# A helical minibinder against methionine synthase reductase

We began with a 63-residue minibinder that laid two helices against the flavodoxin-like domain of rat methionine synthase reductase.

The starting design: SELERGWLERSRARREGVLARLRGQLREAEEAGDEEKVAKWRNYVTQAEALVRDVERRLAALQ

The target: FLLLYATQRGQAKAIAEEISEQALSHGFSADLHCVSESEKYDLKTETGPLVMVVSTTGTGDPPDTARKFVKEIHNKTLPTDFFAHLWYGLLGLGDSEYTYFCNGGKVIDKRLQELGAQHFYDTGHADDCVGLELVVEPWIDGLW

Here is the predicted structure of the unmutated complex.
Amino acid sequence: FLLLYATQRGQAKAIAEEISEQALSHGFSADLHCVSESEKYDLKTETGPLVMVVSTTGTGDPPDTARKFVKEIHNKTLPTDFFAHLWYGLLGLGDSEYTYFCNGGKVIDKRLQELGAQHFYDTGHADDCVGLELVVEPWIDGLW
Amino acid sequence: SELERGWLERSRARREGVLARLRGQLREAEEAGDEEKVAKWRNYVTQAEALVRDVERRLAALQ
């Protein structure tokens, strides 16, 4: 399966690396990349499920590393069935002390669904104010 | 199952770390006498304690 992370401070990357390692013990092979590495993956031709881990900046935006990805999927010329083949799970990171809790993940989640993508698993919303682990650990456990 | 033990041990360390931090938050709320925050942080501490028990049980089962 394809595993993408968008991180500002490294938290989403560390979580994605953990998912990749656990996948091996469950008989899965993760194709792990930073979302900025657009030459290494292609969602239009992806045949397997997608898993994304996306952090949120202090302004409520997706991380800087996701800027190109976000711009590309928000192209107004894309048809509403552009990702109809795509099944994905998304784990969003945020901080409930900010107005735009987990908005980095929510922006991507909303746009993928507008383009026809479907969830295979409930979206996670981890809260850094409390401790990301309270959501992250059980979310990963249920992924398998 | 060497891989599984490895990531379970790292998960235990993360769960223990968040538990310790949450217990610190609860202690601060208790010292301030803030009953709403005490209830909030006690609830999170309970959740973190359950996560630690879960990973310890899973590590024990690998024997």
């Amino acid at each position: 399966f394809l595993l993408l992370y968008a991180t500002q401070r490294g938290q989403a990357k560390a979580i994605a690396e953990e998912i990749s390692e656990q996948a091996l013990s469950h008989g899965f092979s993760a194709d792990l990349h930073c979302v900025s590495e657009s030459e290494k993956y292609d969602l239009k031709t992806e045949t397997g499920p997608l898993v994304m881990v996306v952090s949120t900046t202090g302004t409520g935006d997706p991380p800087d590393t996701a800027r190109k990805f976000v711009k590309e999927i928000h192209n107004k010329t894309l048809p509403t069935d552009f990702f109809a083949h795509l099944w994905y799970g998304l784990l969003g990171l945020g901080d409930s002390e900010y107005t735009y809790f987990c908005n980095g993940g929510k922006v991507i989640d909303k746009r993928l669904q507008e383009l026809g993508a479907q969830h295979f698993y409930d979206t996670g919303h981890a809260d850094d104010c409390v401790g990301l682990e309270l959501v992250v650990e059980p979310w990963i456990d249920g992924l398998w | 199952s060497e891989l599984e033990r490895g990531w379970l041990e790292r998960s235990r360390a993360r769960r223990e770390g968040v538990l310790a931090r949450l217990r610190g938050q609860l202690r601060e709320a208790e010292e301030a006498g803030d009953e709403e925050k005490v209830a909030k942080w006690r609830n999170y501490v309970t959740q973190a304690e359950a996560l630690v028990r879960d990973v310890e049980r899973r590590l024990a089962a690998l024997q």

All structures and outcomes here were predicted by computer, and none was tested experimentally.

On the binder's first helix, Arg10, Arg14, Arg15 and Arg21 formed salt bridges across an acidic surface made of target Glu18, Glu21, Glu133, Glu137 and Asp141. Binder Leu22, together with Trp41, Tyr44 and Leu51 on the second helix, covered a nonpolar patch of target Val130, Leu134 and Pro138.

Every replacement was made in the binder, and each design was compared with the best so far, which we'll call the working design.

## The first helix and the acidic surface

The first design was p.Trp7Arg/p.Ser11Leu/p.Ala32Ser, all on the first helix. Trp7 had rested against target Gln22 and His26 and hydrogen-bonded to Ser25. Binder Ser11 had hydrogen-bonded to target Glu137, while Ala32 had no lasting contact. If these replacements were made, the prediction said, the binder would bind far worse. No reliable placement emerged. Leucine's side chain cannot hydrogen-bond to a carboxylate, which may have contributed.

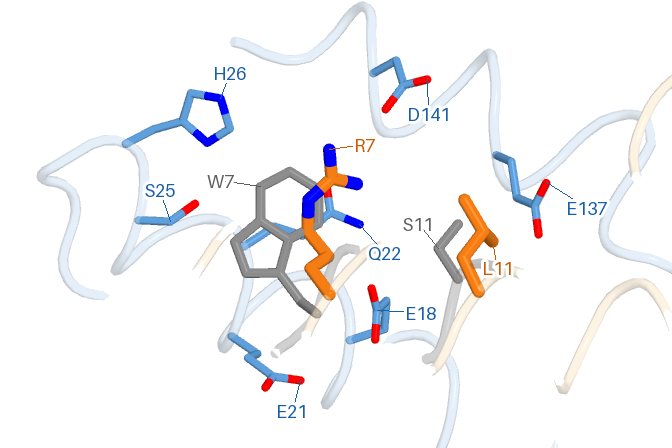
Binder p.Trp7Arg/p.Ser11Leu with target Gln22, Ser25, His26 and Glu137, showing old side chains in gray, new ones in orange and target residues in blue. Only one of the repeated predictions is pictured each time, with dashes for its possible hydrogen bonds; a bond that most other predictions lack is treated as absent in the text.

Next came p.Leu3Lys/p.Arg21Leu, on the same helix. Leu3 had grazed target Leu24, and Arg21 had formed a salt bridge with target Glu133. For predicted binding, the pair was very harmful, and the new contacts were uncertain. Losing the charge opposite Glu133 was a plausible cause, although it wasn't tested alone.

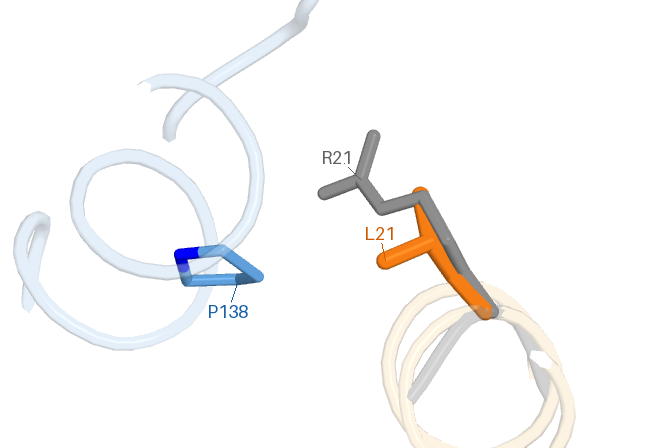
Binder p.Arg21Leu with target Pro138, the old binder overlaid on the new pose.

In p.Trp7His/p.Arg21His/p.Gln47Trp, histidines replaced the tryptophan beside target Gln22 and the arginine paired with target Glu133. Gln47, on the second helix, had just reached target Leu134. The modelling suggested looser binding, without settling on an arrangement. Histidine is short and mostly uncharged, so it may have substituted poorly in the salt bridge.

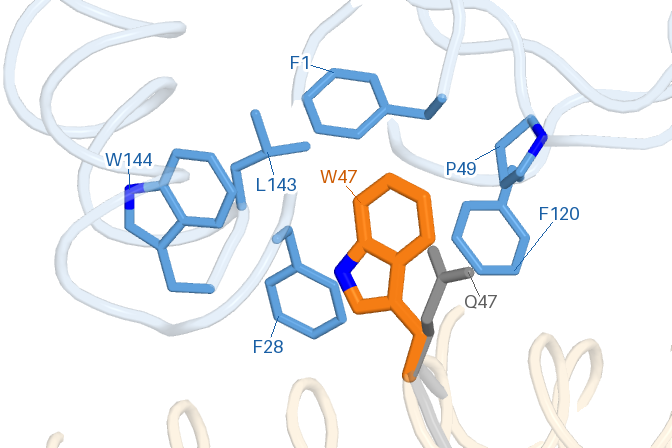
Binder p.Gln47Trp with target Phe28, Phe120, Leu143 and Trp144, the old binder overlaid on the new pose.

With p.Trp7Ser/p.Ala13Glu/p.Gln47Met, the same tryptophan and glutamine changed alongside first-helix Ala13, which had no steady partner. Probably, this left the binder holding less tightly, according to the prediction. Its position was too uncertain for contacts to explain why.

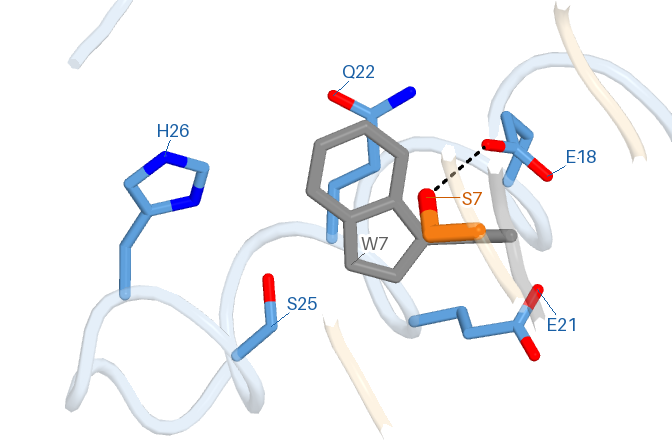
Binder p.Trp7Ser with target Gln22, Ser25 and His26.

The design p.Trp7Arg/p.Ser11Leu/p.Val18Leu revisited the residues bonded to target Ser25 and Glu137, and enlarged first-helix Val18, which had leaned on target Glu133. The short version of the prediction: likely worse binding. Again there was no dependable complex. Both designs containing p.Trp7Arg/p.Ser11Leu had lost ground, casting suspicion on that pair, and the start remained our working design.

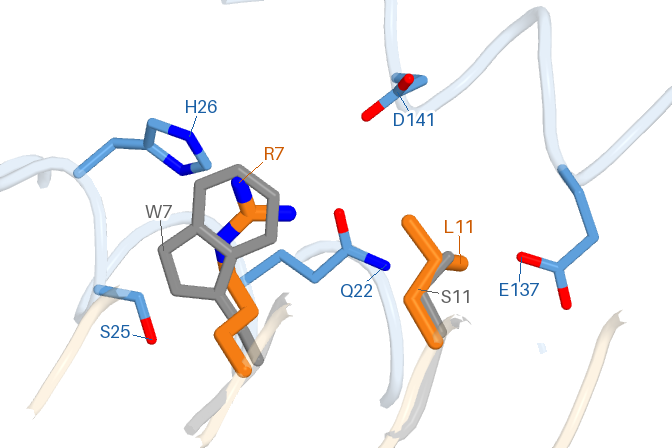
Binder p.Trp7Arg/p.Ser11Leu with target Gln22, Ser25 and Glu137, the old binder overlaid on the new pose.

## Around target Val130 and Leu134

Then came p.Val18Leu/p.Gln25Arg/p.Leu62Val. Val18 had touched target Glu133, while Gln25 on the first helix and Leu62 on the second had made no consistent contact. This variant's predicted affinity was higher, and it became the working design.

Leu18 now reached target Gly131 and Leu134 as well as Glu133, and binder Arg25 hydrogen-bonded to the backbone of target Cys129. Val62 stayed unengaged. Target Leu134 also traded its contact with binder Leu22 for firmer contact with Gln47. The longer leucine probably filled space beside the target's loop while the arginine secured its backbone, but their contributions couldn't be separated.

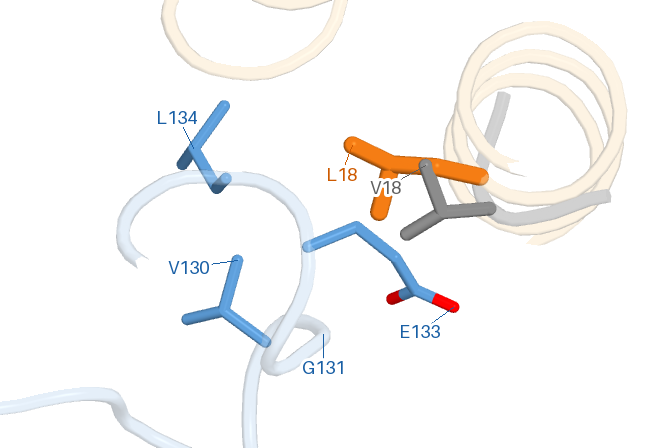
Binder p.Val18Leu with target Val130, Gly131, Glu133 and Leu134.

On that background came p.Glu4Tyr/p.Tyr44Gly. Glu4, early in the first helix, had brushed target Ser25, and Tyr44 had covered target Val130 and Leu134. With these replacements, the binder was expected to bind far worse, and it had no well-defined position. Glycine removes the aromatic ring and tends to destabilize helices, and either effect could have mattered.

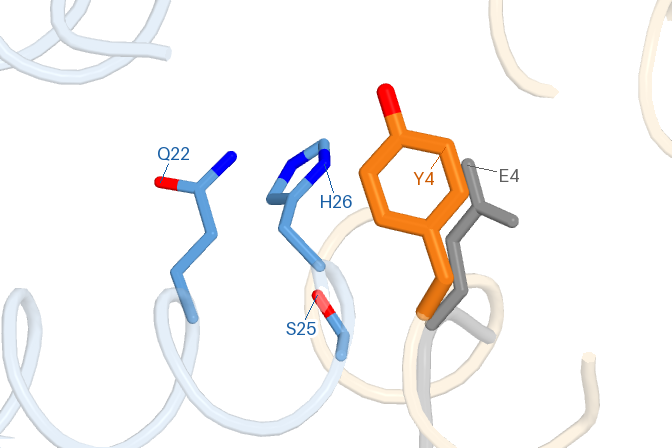
Binder p.Glu4Tyr with target Gln22, Ser25 and His26.

The next design was p.Trp7His/p.Trp41Tyr/p.Leu51Met. Trp7 still met target Gln22, Ser25 and His26, Trp41 lightly touched target Cys129 and Val130, and Leu51 sat on target Leu134 and Pro138. For computed binding, the combination was harmful.

His7 kept target Gln22 and Ser25 but lost His26, Tyr41 found no steady partner, and Met51 exchanged target Pro138 for Glu137. Binder Gln47 lost its packing on target Leu134. Thinner coverage of the nonpolar patch may have outweighed the gains, which were Arg14 packing against target Glu137 and Arg25 bonding to the backbone of target Val130.

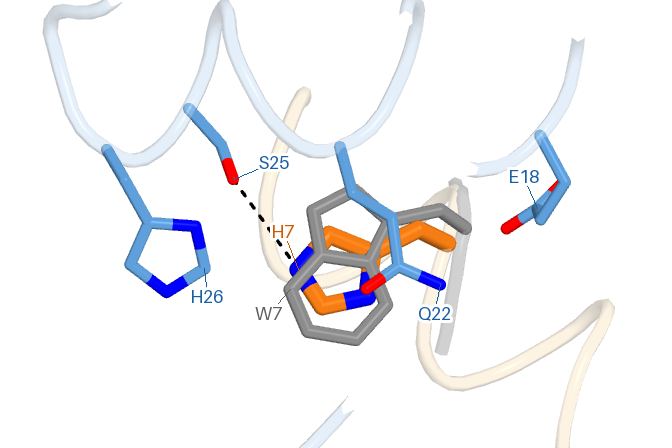
Binder p.Trp7His with target Glu18, Gln22, Ser25 and His26.

In p.Trp7Asn/p.Arg14Tyr/p.Leu18Ser, that tryptophan changed together with Arg14, which had bridged target Glu18 and Glu137, and Leu18, which had nestled against target Gly131, Glu133 and Leu134. The modelling suggested much looser binding and offered no trustworthy contacts. Removing both a bridging charge and a nonpolar side chain was a likely explanation.

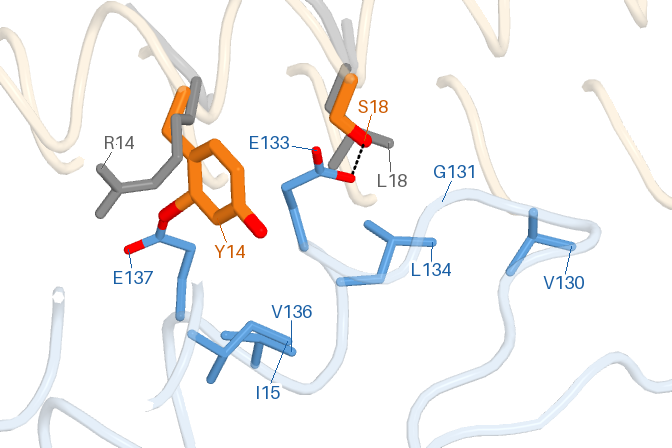
Binder p.Arg14Tyr/p.Leu18Ser with target Gly131, Glu133, Leu134 and Glu137.

The design p.Leu18Thr/p.Leu51Trp/p.Arg58His altered both leucines on target Leu134, plus second-helix Arg58, which had paired with target Asp141. In the prediction, this probably left binding far weaker. The binder couldn't be placed with confidence. Threonine may have been too small and polar, tryptophan too bulky, or histidine too weakly charged.

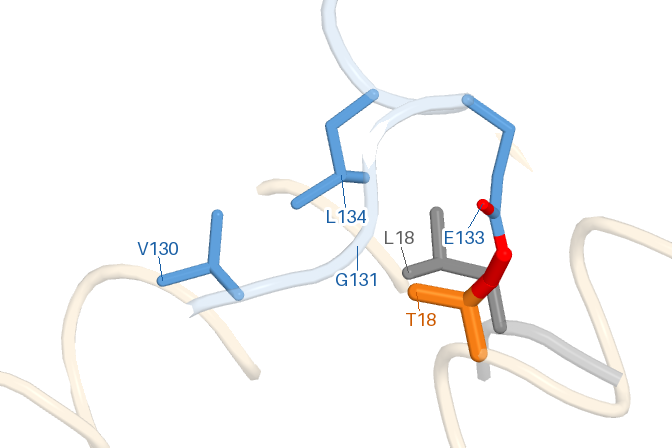
Binder p.Leu18Thr with target Val130, Gly131, Glu133 and Leu134.

Those leucines changed again in p.Leu18Asn/p.Ala48Tyr/p.Leu51Gly, along with second-helix Ala48, which had skimmed target Leu134. In short, the calculation pointed to much worse binding, with an unresolved interface. Asparagine and glycine would offer the patch little nonpolar surface, and tyrosine might have crowded it. None of these replacements was kept.

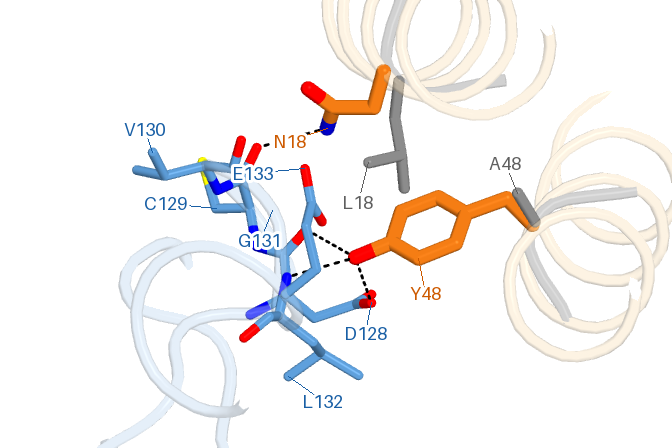
Binder p.Leu18Asn/p.Ala48Tyr with target Asp128 through Glu133, the old binder overlaid on the new pose.

## The edge near target Ser25 and the binder's outer surface

Next was p.Trp7Ser/p.Glu56Arg. Trp7 had lain against target Gln22 and His26 and bonded to Ser25, whereas second-helix Glu56 had no regular contact. This variant had higher predicted affinity and became the working design.

Ser7 only grazed target Glu18, Gln22 and Ser25, Arg56 made no lasting contact, and Arg10 lost its salt bridge to target Glu21. So the contacts didn't explain the gain. Reversing the charge at position 56 might have suited the acidic target from a distance. Evidently the tryptophan was dispensable here, even though every earlier design replacing it had fared badly. Those designs had all carried other replacements too.

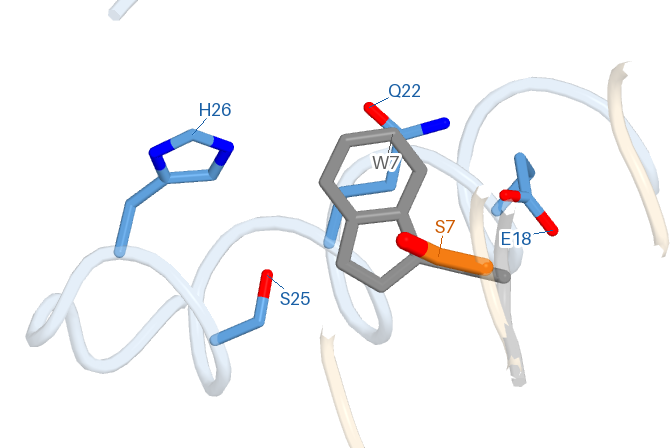
Binder p.Trp7Ser with target Glu18, Gln22, Ser25 and His26.

The design p.Ala20Glu/p.Glu36Ala/p.Val38Ile changed one first-helix and two second-helix residues, none in steady contact with the target. With these made, the binder was predicted to bind about equally well, and the working design stayed. The new side chains remained off the interface, although Ser7 settled against target Gln22. Their location and the unchanged net charge may have explained the similar result.

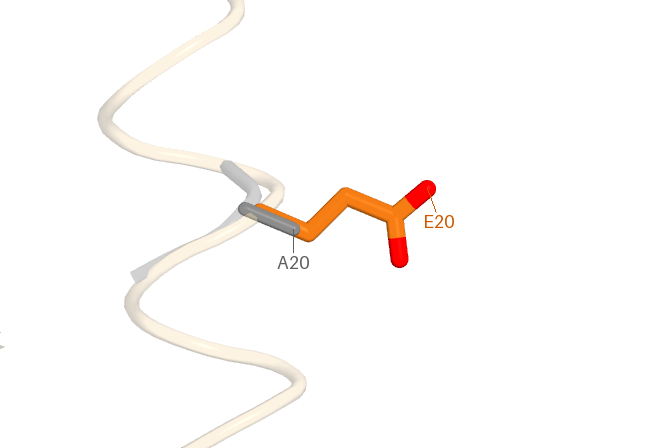
Binder p.Ala20Glu, with no target residue near enough to draw.

In p.Glu9Lys/p.Glu36Ala/p.Asn43Gly, the old residues likewise lacked target partners, Glu9 on the first helix and the others on the second. For predicted binding, this was slightly beneficial, and all three replacements were carried forward. No new contact accounted for it. Removing two acids and adding a lysine made the binder more positive, which perhaps helped through long-range attraction.

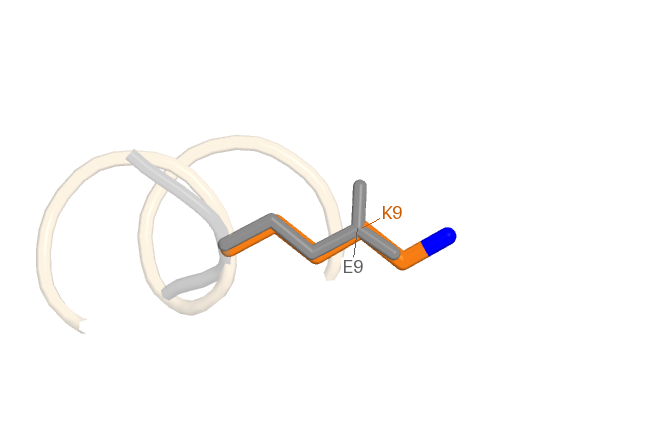
Binder p.Glu9Lys, with no target residue near enough to draw.

## The binder's tip and second-helix aromatics

Then came p.Leu3Thr/p.Trp41Tyr/p.Asp54Asn. By now Leu3 rested on target Leu24 and Ser25, Trp41 lay on target Val130, and second-helix Asp54 sat near the like charge of target Asp141. The modelled complex suggested looser binding than the working design's.

Thr3 retained only target Ser25, Tyr41 had no stable contact, and Asn54 just brushed target Asp141. Binder Leu22 also left target Val130, although Arg25 gained a bond to that residue's backbone. Any relief of repulsion was apparently outweighed by lost packing. Both designs with Tyr41 had now lost contact there, though neither isolated that replacement.

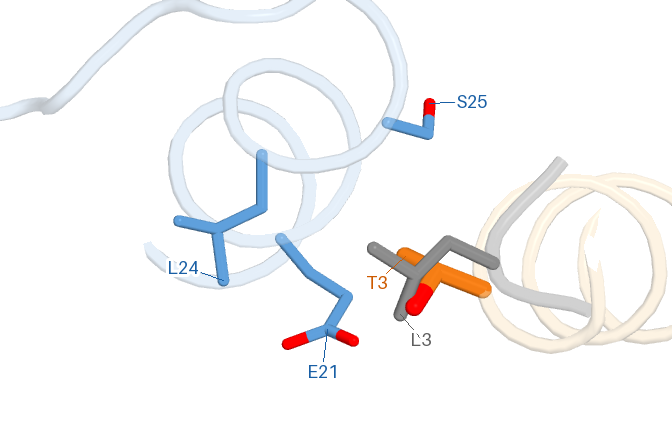
Binder p.Leu3Thr with target Glu21, Leu24 and Ser25.

The design p.Leu3Phe/p.Tyr44Gln replaced the leucine on target Leu24 and Ser25 and the tyrosine on target Val130 and Leu134. Probably, going by the prediction, this left binding far less tight, and it wasn't kept.

Phe3 touched only target Ser25, while Gln44 still reached both of tyrosine's partners. Elsewhere, binder Arg14, Leu18 and Leu22 lost packing against target Glu137, Gly131 and Val130, respectively. A flexible, polar glutamine may have reached the patch without supporting the interface as a broad ring had.

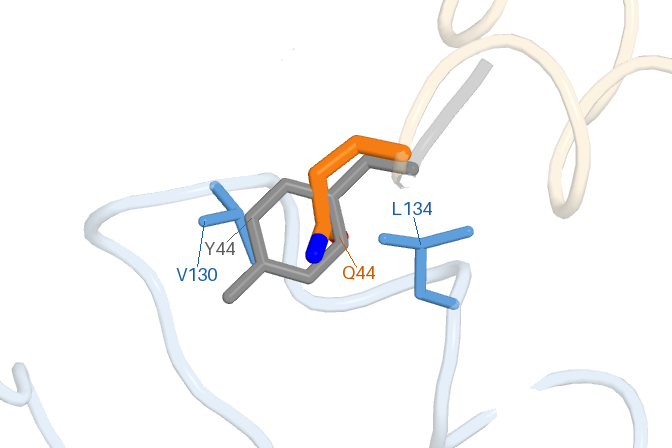
Binder p.Tyr44Gln with target Val130 and Leu134.

## The interface as a whole

The best design overall carried p.Trp7Ser/p.Glu9Lys/p.Val18Leu/p.Gln25Arg/p.Glu36Ala/p.Asn43Gly/p.Glu56Arg/p.Leu62Val. It was predicted to bind far better than the start, with moderate confidence in its interface.

Its sequence: SELERGSLKRSRARREGLLARLRGRLREAEEAGDEAKVAKWRGYVTQAEALVRDVRRRLAAVQ

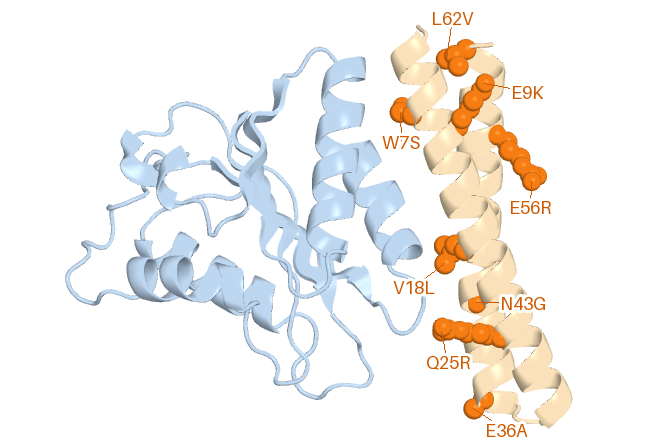
The final complex, with the target in pale blue, the binder in pale orange and side chains that differ from the start as orange spheres.

So what did this target want from a binder? The predictions favored nonpolar coverage around target Val130, Leu134 and Pro138, supplied by binder leucines at 18, 22 and 51 and the rings of Trp41 and Tyr44. They favored arginines at binder positions 10, 14, 15, 21 and 58 facing the target's acids, with Arg25 reaching the loop backbone and Ser11 bonding to target Glu137. At the edge, they retained binder Leu3 and accepted a small residue at position 7. A more positive outer surface also seemed helpful.

They disfavored designs that put small or polar residues at binder position 18, removed the ring at 44, replaced Trp41 or Leu51, or gave up salt-bridging arginines. Because replacements always came in groups, each of these preferences remained an inference.